Target: SpoVG family protein from Clostridium tyrobutyricum, MEISNIRIVKRQPVGDRPSKLLAFASVIIDGGIAIHDIRIIRGDKELFLAFPIRVRKNGTRADIVHPINTETRNLLTKAIIDKFREETNEEIASSSGVTSE

Starting antibody Fv, numbered sequentially along each chain: VH: EVQLVESGGDLVKPGGSLKLSCAASGFSISNYWMSWVRQTPDKRLEWVATIDDDGDDTYYPDSVKGRFTISRDNAKNTLYLQMSSLKSEDSAMYYCARDGRDLFAILDYWGQGTLVTVSA VL: DIVMTQSPSSLTVTAGEKVTMSCTSSQSFDPFHSNGNPVTWYQQKPGQPPKVLIYWATQKESGVPDRFTGSGSGTDFTLTISSVQAEDLAVYYCQNSYNLPLTFGGGTKLELK

The predicted pose of the binder on its target:
């Protein structure tokens, strides 16, 4: 499975407090499928991904797209979170003059 | 500081009505789904109602559907629960709760509750 | 509706002991059937409202001590307290965070000897 074209949109705080939601991500899978609205979440000890859902009018949840095995989840998580950290470190380095890695 | 303060609980007779209020401070409810959850005398928790952030969609379990109405006034930062046709099984501590919004259905702040007692 | 079943209904232990309690859902939340592990654990101390301890089965809420650990997948979920302290006296509830209606387990009451 090839993951490409990762786009990160950092979350502006909603309301008056920081939230667990740090950013949204979009990716292209195998050059042919785009996934949007992947959430990057600040967990207890790590960042993790929450994949898109919809709540139906009757209150039931519909999962829109998500990985169904650990290997796929780990590949997506690494690719997206590495991209997120890269952009965060680049912004920090630009503002302070420190070269990012 | 996030706070949720419920009020309006009272002793009522079967068939009666009550309107509960939940005043929020330290955050804007306009950004959150809000819920009512009740705790019965045996300490069981039961979800009662949910309303989305702009009030377009409301949700109820079968046990209260048609009798209870959740509503919100975002300008007053206040959540409401209108209860009618009250039954003895509606006796409970009623909590106002905030959905964290970052992930679905995690009730990350609860008020202290308001007591509703329905008895003849 | 998703039924959440907790056991045991109560536990009495000595301070410093390890405590384990379980929550079983009537619907599977494993990676093949759901987007994450949508189970929330709440702590309710006497005279207080419930408070989130664990979300998505394993993630500690901010400010929750490291002695609390959530685990499990599919239908079977566990809350563990590695070394119980006096302030942990409470009732613990699990919750279906998958869909509406939100449903709660019957609770596990933790008491100290």
């Amino acid at each position: 499975m090839e993951i490409s074209n990762i786009r990160i949109v950092k979350r502006q705080p909603v309301g008056d407090r920081p939230s667990k939601l740090l950013a949204f991500a979009s990716v292209i899978i195998d050059g042919g499928i785009a996934i949007h609205d992947i959430r990057i979440i600040r967990g207890d000890k790590e960042l993790f991904l929450a994949f898109p859902i919809r709540v139906r009018k009757n209150g039931t949840r519909a999962d829109i797209v998500h990985p169904i095995n650990t290997e796929t989840r780990n590949l997506l998580t690494k690719a997206i979170i590495d991209k997120f950290r890269e952009e965060t470190n680049e912004e920090i380095a630009s503002s302070s003059g420190v070269t990012s890695e | 500081e996030v706070q949720l303060v419920e009020s309006g609980g009272d002793l009522v007779k079967p068939g009666g009505s009550l309107k509960l209020s939940c005043a929020a401070s330290g955050f804007s409810i306009s950004n959150y789904w809000m819920s009512w959850v009740r705790q019965t005398p045996d300490k069981r928790l039961e979800w009662v109602a949910t309303i989305d952030d702009d009030g377009d969609d409301t949700y109820y379990p079968d046990s209260v559907k048609g009798r209870f109405t959740i509503s919100r006034d975002n300008a007053k930062n206040t959540l409401y629960l209108q209860m009618s046709s009250l039954k003895s099984e509606d006796s409970a501590m009623y909590y106002c709760a905030r959905d964290g919004r970052d992930l679905f259905a995690i009730l990350d702040y609860w008020g202290q509750g308001t007591l509703v007692t329905v008895s003849a | 509706d998703i039924v959440m079943t907790q056991s045991p209904s109560s536990l009495t232990v000595t301070a410093g002991e390890k405590v384990t309690m379980s929550c079983t859902s009537s619907q599977s939340f494993d990676p093949f059937h759901s987007n994450g592990n949508p189970v929330t654990w709440y702590q309710q101390k006497p005279g207080q409202p419930p408070k989130v301890l664990i979300y998505w089965a394993t993630q500690k809420e901010s400010g929750v001590p490291d002695r609390f650990t959530g685990s499990g997948s599919g239908t079977d979920f566990t809350l563990t307290i590695s070394s119980v302290q006096a302030e942990d006296l409470a009732v613990y509830y699990c919750q279906n965070s998958y869909n509406l209606p939100l449903t709660f387990g019957g609770g596990t009451k933790l008491e100290l000897k």

All structures and outcomes here are computed, so each verdict rests on a predicted interface rather than a measurement.

## Mutant 1

Q: What is the effect of aspartate in place of VH Leu103 and leucine in place of VH Phe104?

A: Predicted binding is far weaker than for the starting Fv, which remains the working design. These CDR-H3 residues lay against target Ile41, Ile53 and Val55. Now VH Asp103 rests on target Arg39, while VH Leu104 only grazes target Arg61. Lost hydrophobic contact is a likely cause.

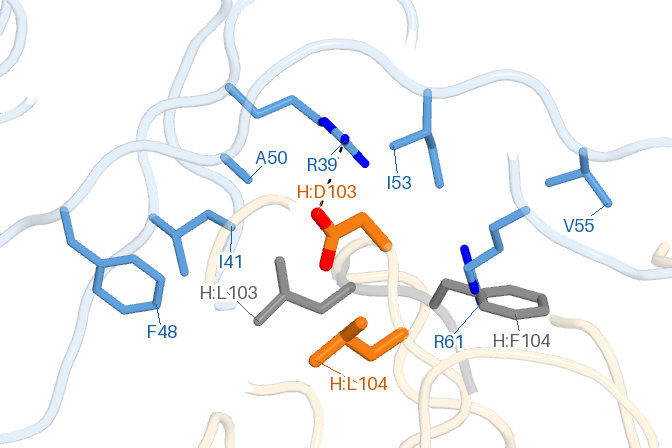
Aspartate at VH 103 and leucine at VH 104 near target Arg39, Ile41, Ile53 and Val55, with old side chains gray, new ones orange and target residues blue. Dashes in these pictures mark polar contacts in a single prediction; the text follows the consensus of the predictions, so the two can differ.

## Mutant 2

Q: How does lysine in place of VH Tyr59 fare alongside serine in place of VH Arg101?

A: This mutant is inferior by the score. VH Lys59 hydrogen-bonds to the backbone of target Lys57 but lacks the tyrosine's contact with target Val55. VH Ser101 loses the backbone bond to target Arg39. The salt bridge from VH Asp57 to target Lys57 also disappears.

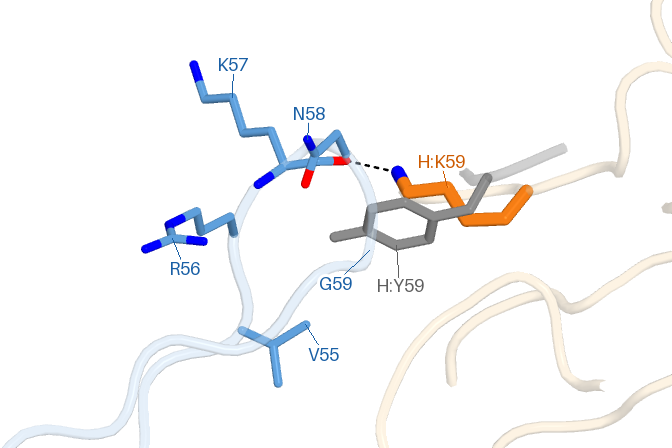
Lysine at VH 59 beside target Val55 to Gly59.

## Mutant 3

Q: What follows from glycine in place of VH Asp102, tyrosine in place of VL Trp56 and glutamine in place of VL Leu100?

A: The result is far inferior by the score. The model cannot place this Fv reliably, so its contacts are unknown. Previously, VH Asp102 hydrogen-bonded to target Lys20 and Arg39, VL Trp56 covered target Phe48 and Ala50, and VL Leu100 met target Gly59.

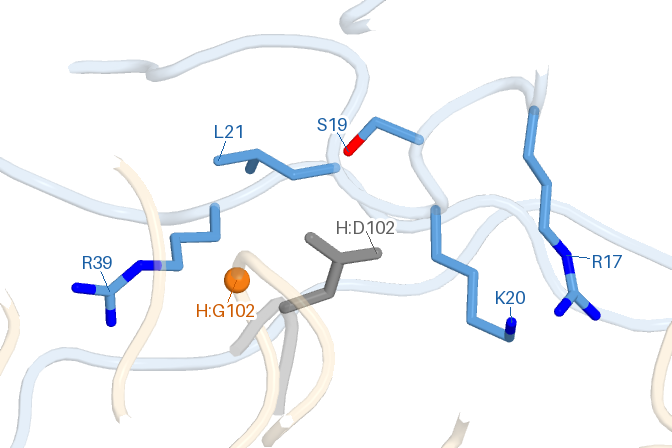
Glycine at VH 102, with target Arg17, Lys20, Leu21 and Arg39.

## Mutant 4

Q: What happens with aspartate in place of VL Phe32 and glycine in place of VL Ser34?

A: The mutant is predicted to bind more weakly. In CDR-L1, the phenylalanine lay against target Ile68, whereas the aspartate merely brushes target His66. VL position 34 makes only faint contact either way, so losing Ile68 is the more visible cost.

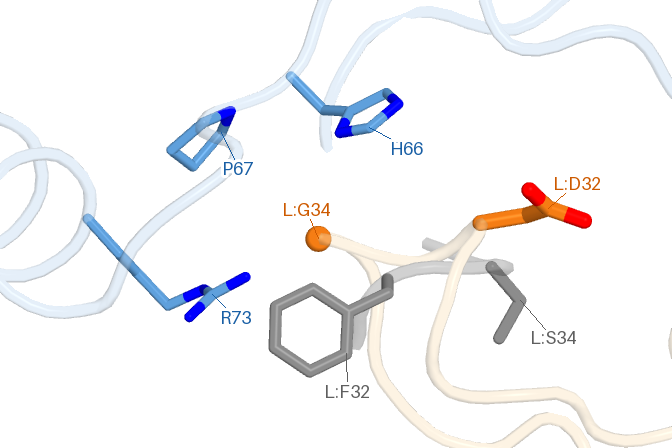
Aspartate at VL 32 and glycine at VL 34 near target His66, Pro67 and Arg73, with the old binder overlaid on the new pose.

## Mutant 5

Q: Where do glycine in place of VH Tyr32, lysine in place of VL Asn35 and phenylalanine in place of VL Tyr55 lead?

A: They lead to much weaker predicted binding. VL Asn35 hydrogen-bonded to the backbone of target Phe51 and touched target His66, but the lysine finds no stable partner. VL Phe55 keeps target Lys20 and loses target Phe48. VH Tyr32 had little contact to give up.

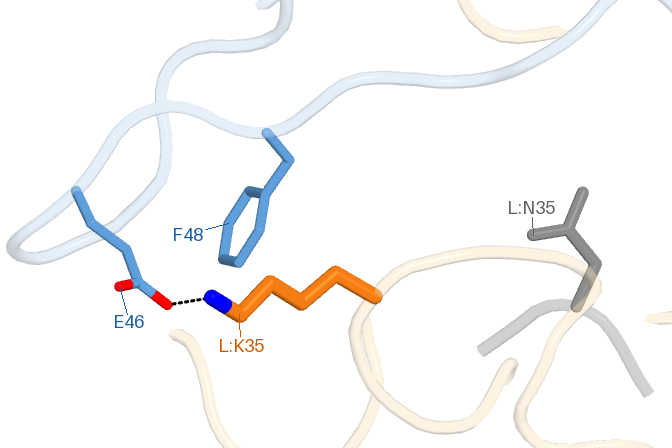
Lysine at VL 35, with target Glu46 and Phe48 and the old binder overlaid on the new pose.

## Mutant 6

Q: What about leucine in place of VL Tyr55, arginine in place of VL Tyr98 and serine in place of VL Asn99?

A: By the score, this combination is far inferior, and its binding position is uncertain. VL Tyr55 lay against target Lys20 and Phe48, and both CDR-L3 residues against target Arg61. A new arginine there could repel Arg61, though no edit can be singled out.

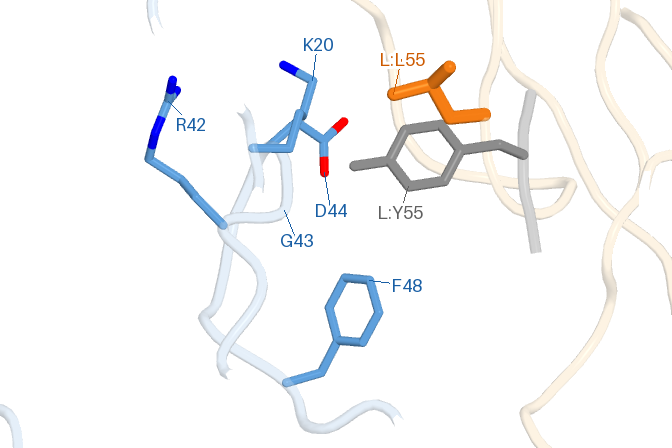
Leucine at VL 55, with target Lys20, Arg42 and Phe48.

## Mutant 7

Q: What comes of valine in place of VH Gly26, serine in place of VH Gly100 and arginine in place of VL Asn35?

A: Predicted binding weakens. Both glycines were marginal contacts. VL Arg35 reaches target Ile53, but gives up the bond to target Phe51 and brings positive charge close to target Arg61. Together with the lysine mutant, this suggests long basic side chains suit the position poorly.

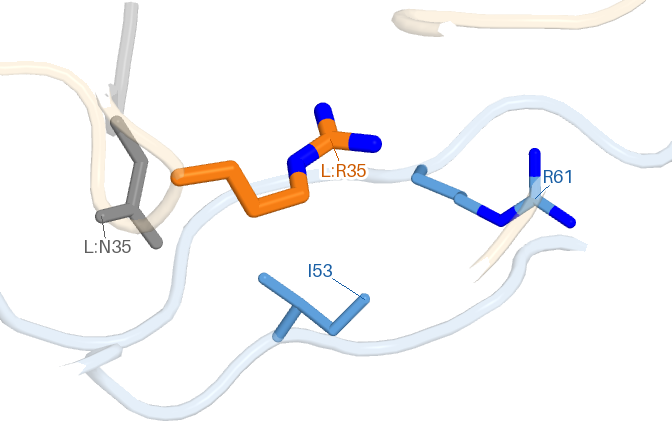
Arginine at VL 35 near target Ile53 and Arg61, with the old binder overlaid on the new pose.

## Mutant 8

Q: How do tryptophan in place of VH Tyr32 and arginine in place of VL Ser34 perform?

A: The pair is inferior by the score. The larger ring settles against target Arg17 and Pro18, and the backbone of VL Arg34 bonds to target Arg73. However, VH Trp33 leaves target Val55, and VH Asp57 and Tyr59 leave target Lys57. These losses may outweigh the gains.

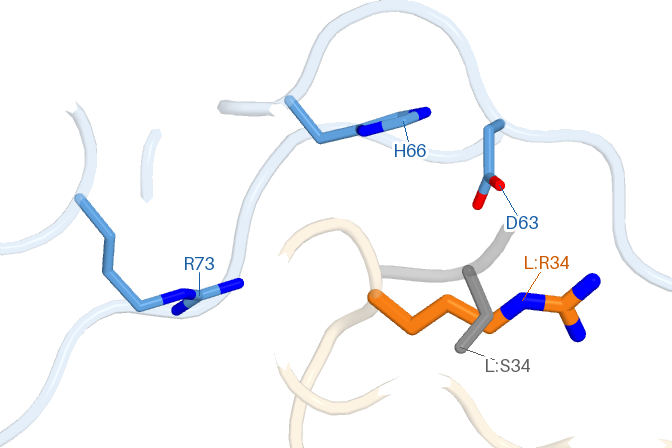
Arginine at VL 34 near target Asp63, His66 and Arg73.

## Mutant 9

Q: What results from phenylalanine in place of VH Ala105 and arginine in place of VL Lys60?

A: This mutant is predicted to bind more tightly and becomes the working design. The alanine had no stable contact, but the new ring reaches hydrophobic target Val55, taking over from VH Phe104. VL Arg60 keeps the lysine's salt bridge to target Asp44, so the ring is the likelier contributor.

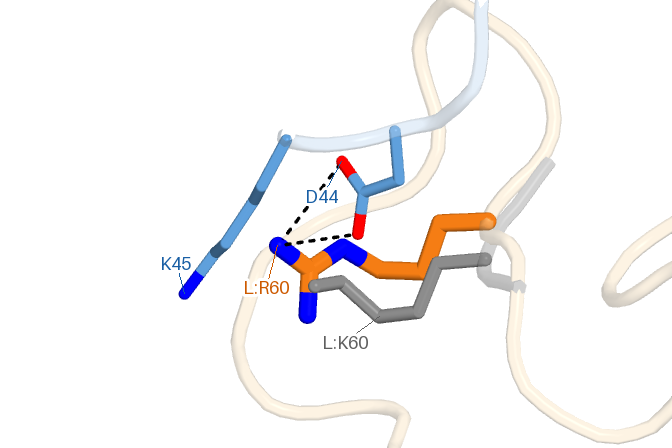
Arginine at VL 60 beside target Asp44 and Lys45.

## Mutant 10

Q: What is the outcome of methionine in place of VH Asp102 and tyrosine in place of VH Phe105?

A: It is far inferior to the working design by the score, with no dependable model of the complex. VH Asp102 had a salt bridge to target Arg11 and side-chain hydrogen bonds to target Ser19 and Lys20, which methionine cannot reproduce. The tyrosine's effect on the contact with target Val55 is unknown.

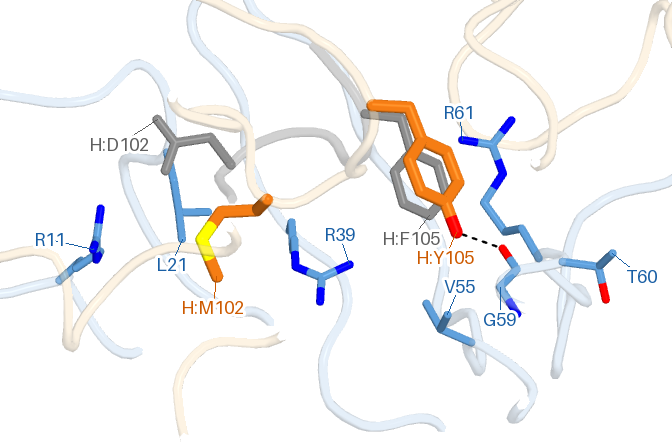
Methionine at VH 102 and tyrosine at VH 105, with target Arg11, Leu21, Arg39 and Val55.

## Mutant 11

Q: How does lysine in place of VL Arg60 fare with glutamine in place of VL Asn99?

A: Predicted binding tightens, and both edits enter the working design. The restored lysine still pairs with target Asp44. VL Gln99 stays against target Thr60 and Arg61 and adds a hydrogen bond to the Arg61 backbone, plausibly through its longer reach.

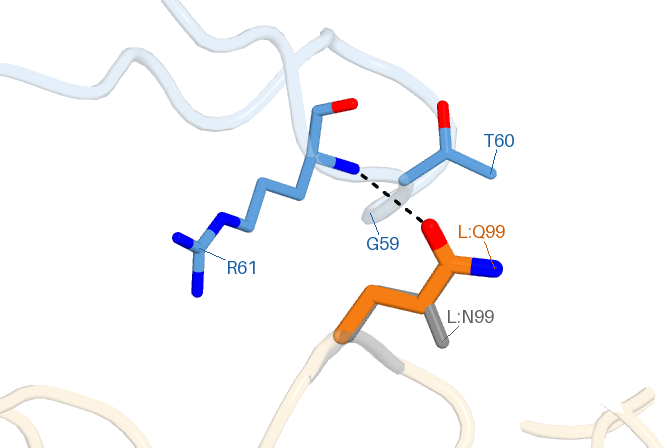
Glutamine at VL 99 beside target Gly59, Thr60 and Arg61.

## Mutant 12

Q: What happens with isoleucine in place of VH Phe104, asparagine in place of VL Phe32 and arginine in place of VL Lys60?

A: The mutant is superior by the score, and all three edits carry forward. VL Asn32 keeps target Ile68, adds target Asn69 and hydrogen-bonds to target Thr70 and Arg73. Its amide can both donate and accept hydrogen bonds, which may suit this site better than the earlier aspartate. VH Ile104 only skims target Ile53, where the phenylalanine sat closely, and VL Arg60 retains the salt bridge.

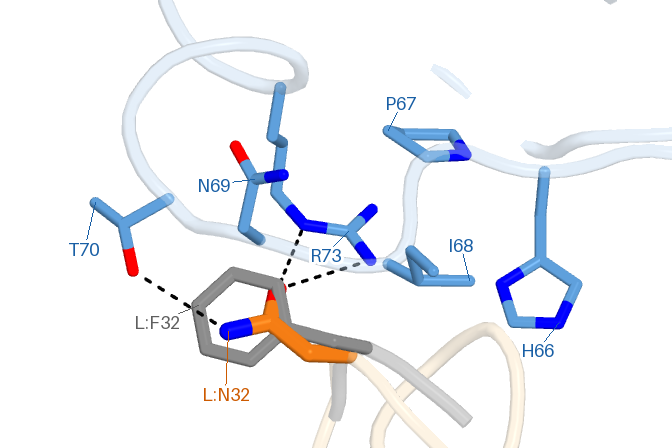
Asparagine at VL 32 near target Ile68, Asn69, Thr70 and Arg73.

## Mutant 13

Q: What do phenylalanine in place of VH Trp33 and proline in place of VL Tyr55 do?

A: They make predicted binding far weaker. The smaller ring in CDR-H1 loses target Val55. The framework tyrosine lay against target Lys20 and Phe48 and hydrogen-bonded to the backbone of target Arg42, while proline hardly reaches Lys20.

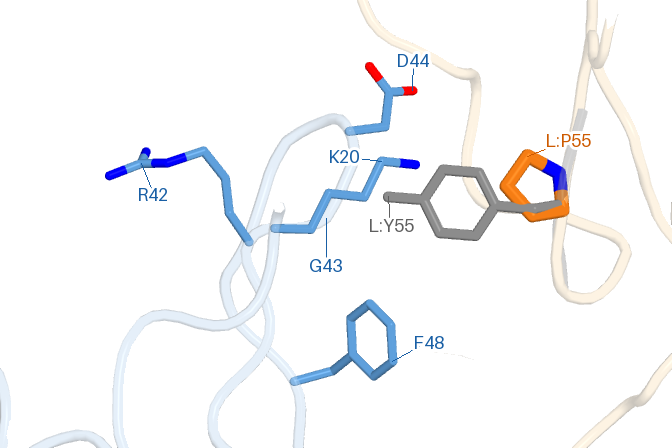
Proline at VL 55 near target Lys20, Arg42 and Phe48.

## Mutant 14

Q: What follows from arginine in place of VH Leu103 and isoleucine in place of VL Tyr55?

A: The score marks this mutant as far inferior. VH Arg103 trades hydrophobic contact with target Ile41 and Phe48 for a potentially repulsive position near target Arg17. VL Ile55 loses target Phe48 and the bond to target Arg42. VH Asp102 also parts from target Arg11.

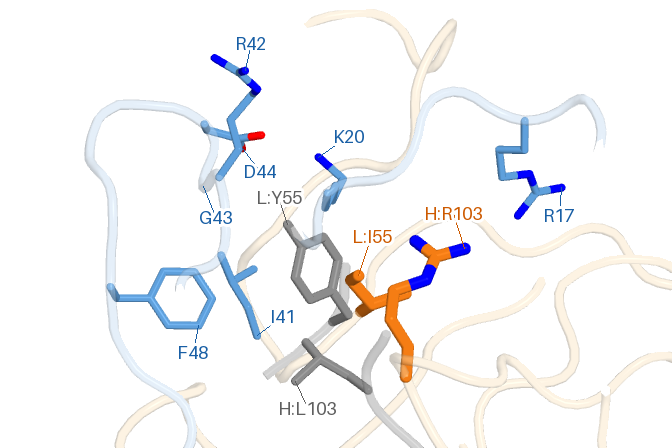
Arginine at VH 103 and isoleucine at VL 55, with target Arg17, Lys20, Ile41 and Phe48.

## Mutant 15

Q: What is the effect of glutamate in place of VH Arg101 and glutamate in place of VH Asp108?

A: Predicted binding is essentially unchanged, so the working design stays. VH Glu101 replaces a like-charge approach to target Arg11 with salt bridges to target Arg11 and Arg17. VH Glu108, unlike the aspartate, reaches target Lys20. Yet VH Asp102 loses target Arg11 and Ser19, which may cancel the gain.

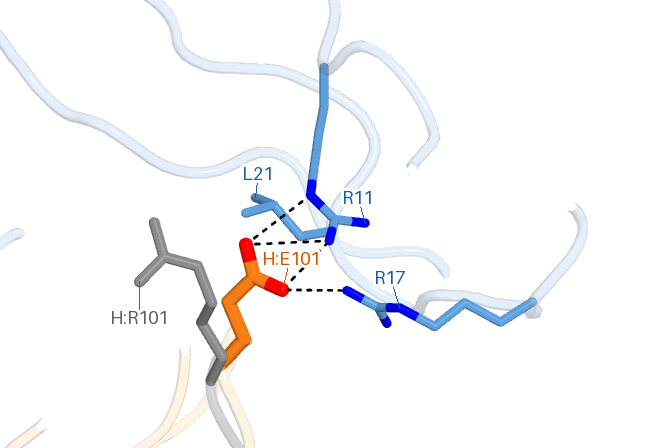
Glutamate at VH 101 near target Arg11, Arg17 and Leu21.

## What the target wants

Mutant 12 is the best overall, far superior to the start by the score and with a confidently predicted interface. It carries VH Ile104 and Phe105 and VL Asn32, Arg60 and Gln99.

Final sequence: VH: EVQLVESGGDLVKPGGSLKLSCAASGFSISNYWMSWVRQTPDKRLEWVATIDDDGDDTYYPDSVKGRFTISRDNAKNTLYLQMSSLKSEDSAMYYCARDGRDLIFILDYWGQGTLVTVSA VL: DIVMTQSPSSLTVTAGEKVTMSCTSSQSFDPNHSNGNPVTWYQQKPGQPPKVLIYWATQRESGVPDRFTGSGSGTDFTLTISSVQAEDLAVYYCQNSYQLPLTFGGGTKLELK

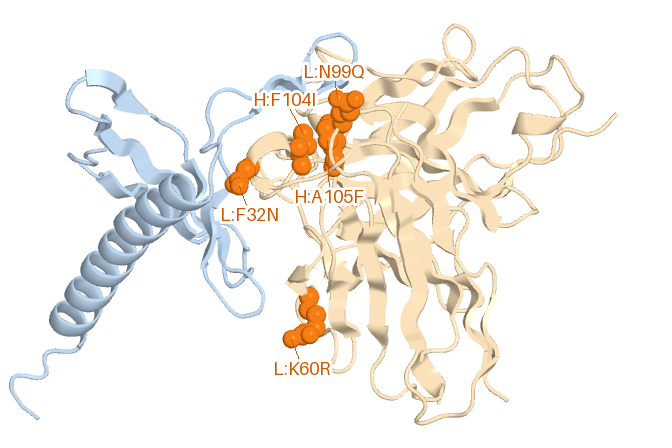
The final complex, with the target pale blue, the binder pale orange and side chains that differ from the start as orange spheres.

Because every mutant combines edits, lessons about single positions are inferences. The predictions favor hydrophobic cover for the target's strands: VH Trp33, Tyr59 and Phe105 on target Val55, VH Leu103 on target Ile41 and Phe48, and VL Tyr55 and Trp56 on target Phe48.

They also favor well-placed polar groups. VH Asp102 engages target Arg11, Ser19 and Lys20, VH Asp57 pairs with target Lys57, and arginine or lysine at VL 60 pairs with target Asp44. Neutral amides suit VL 32 by target Thr70 and Arg73, VL 35 by target Phe51, and VL 99 by target Arg61.

The predictions argue against replacing VL Tyr55 or VH Asp102, putting either charge at VH 103, or placing long basic side chains at VL 35. Extra contacts appear to offer little when they displace existing ones.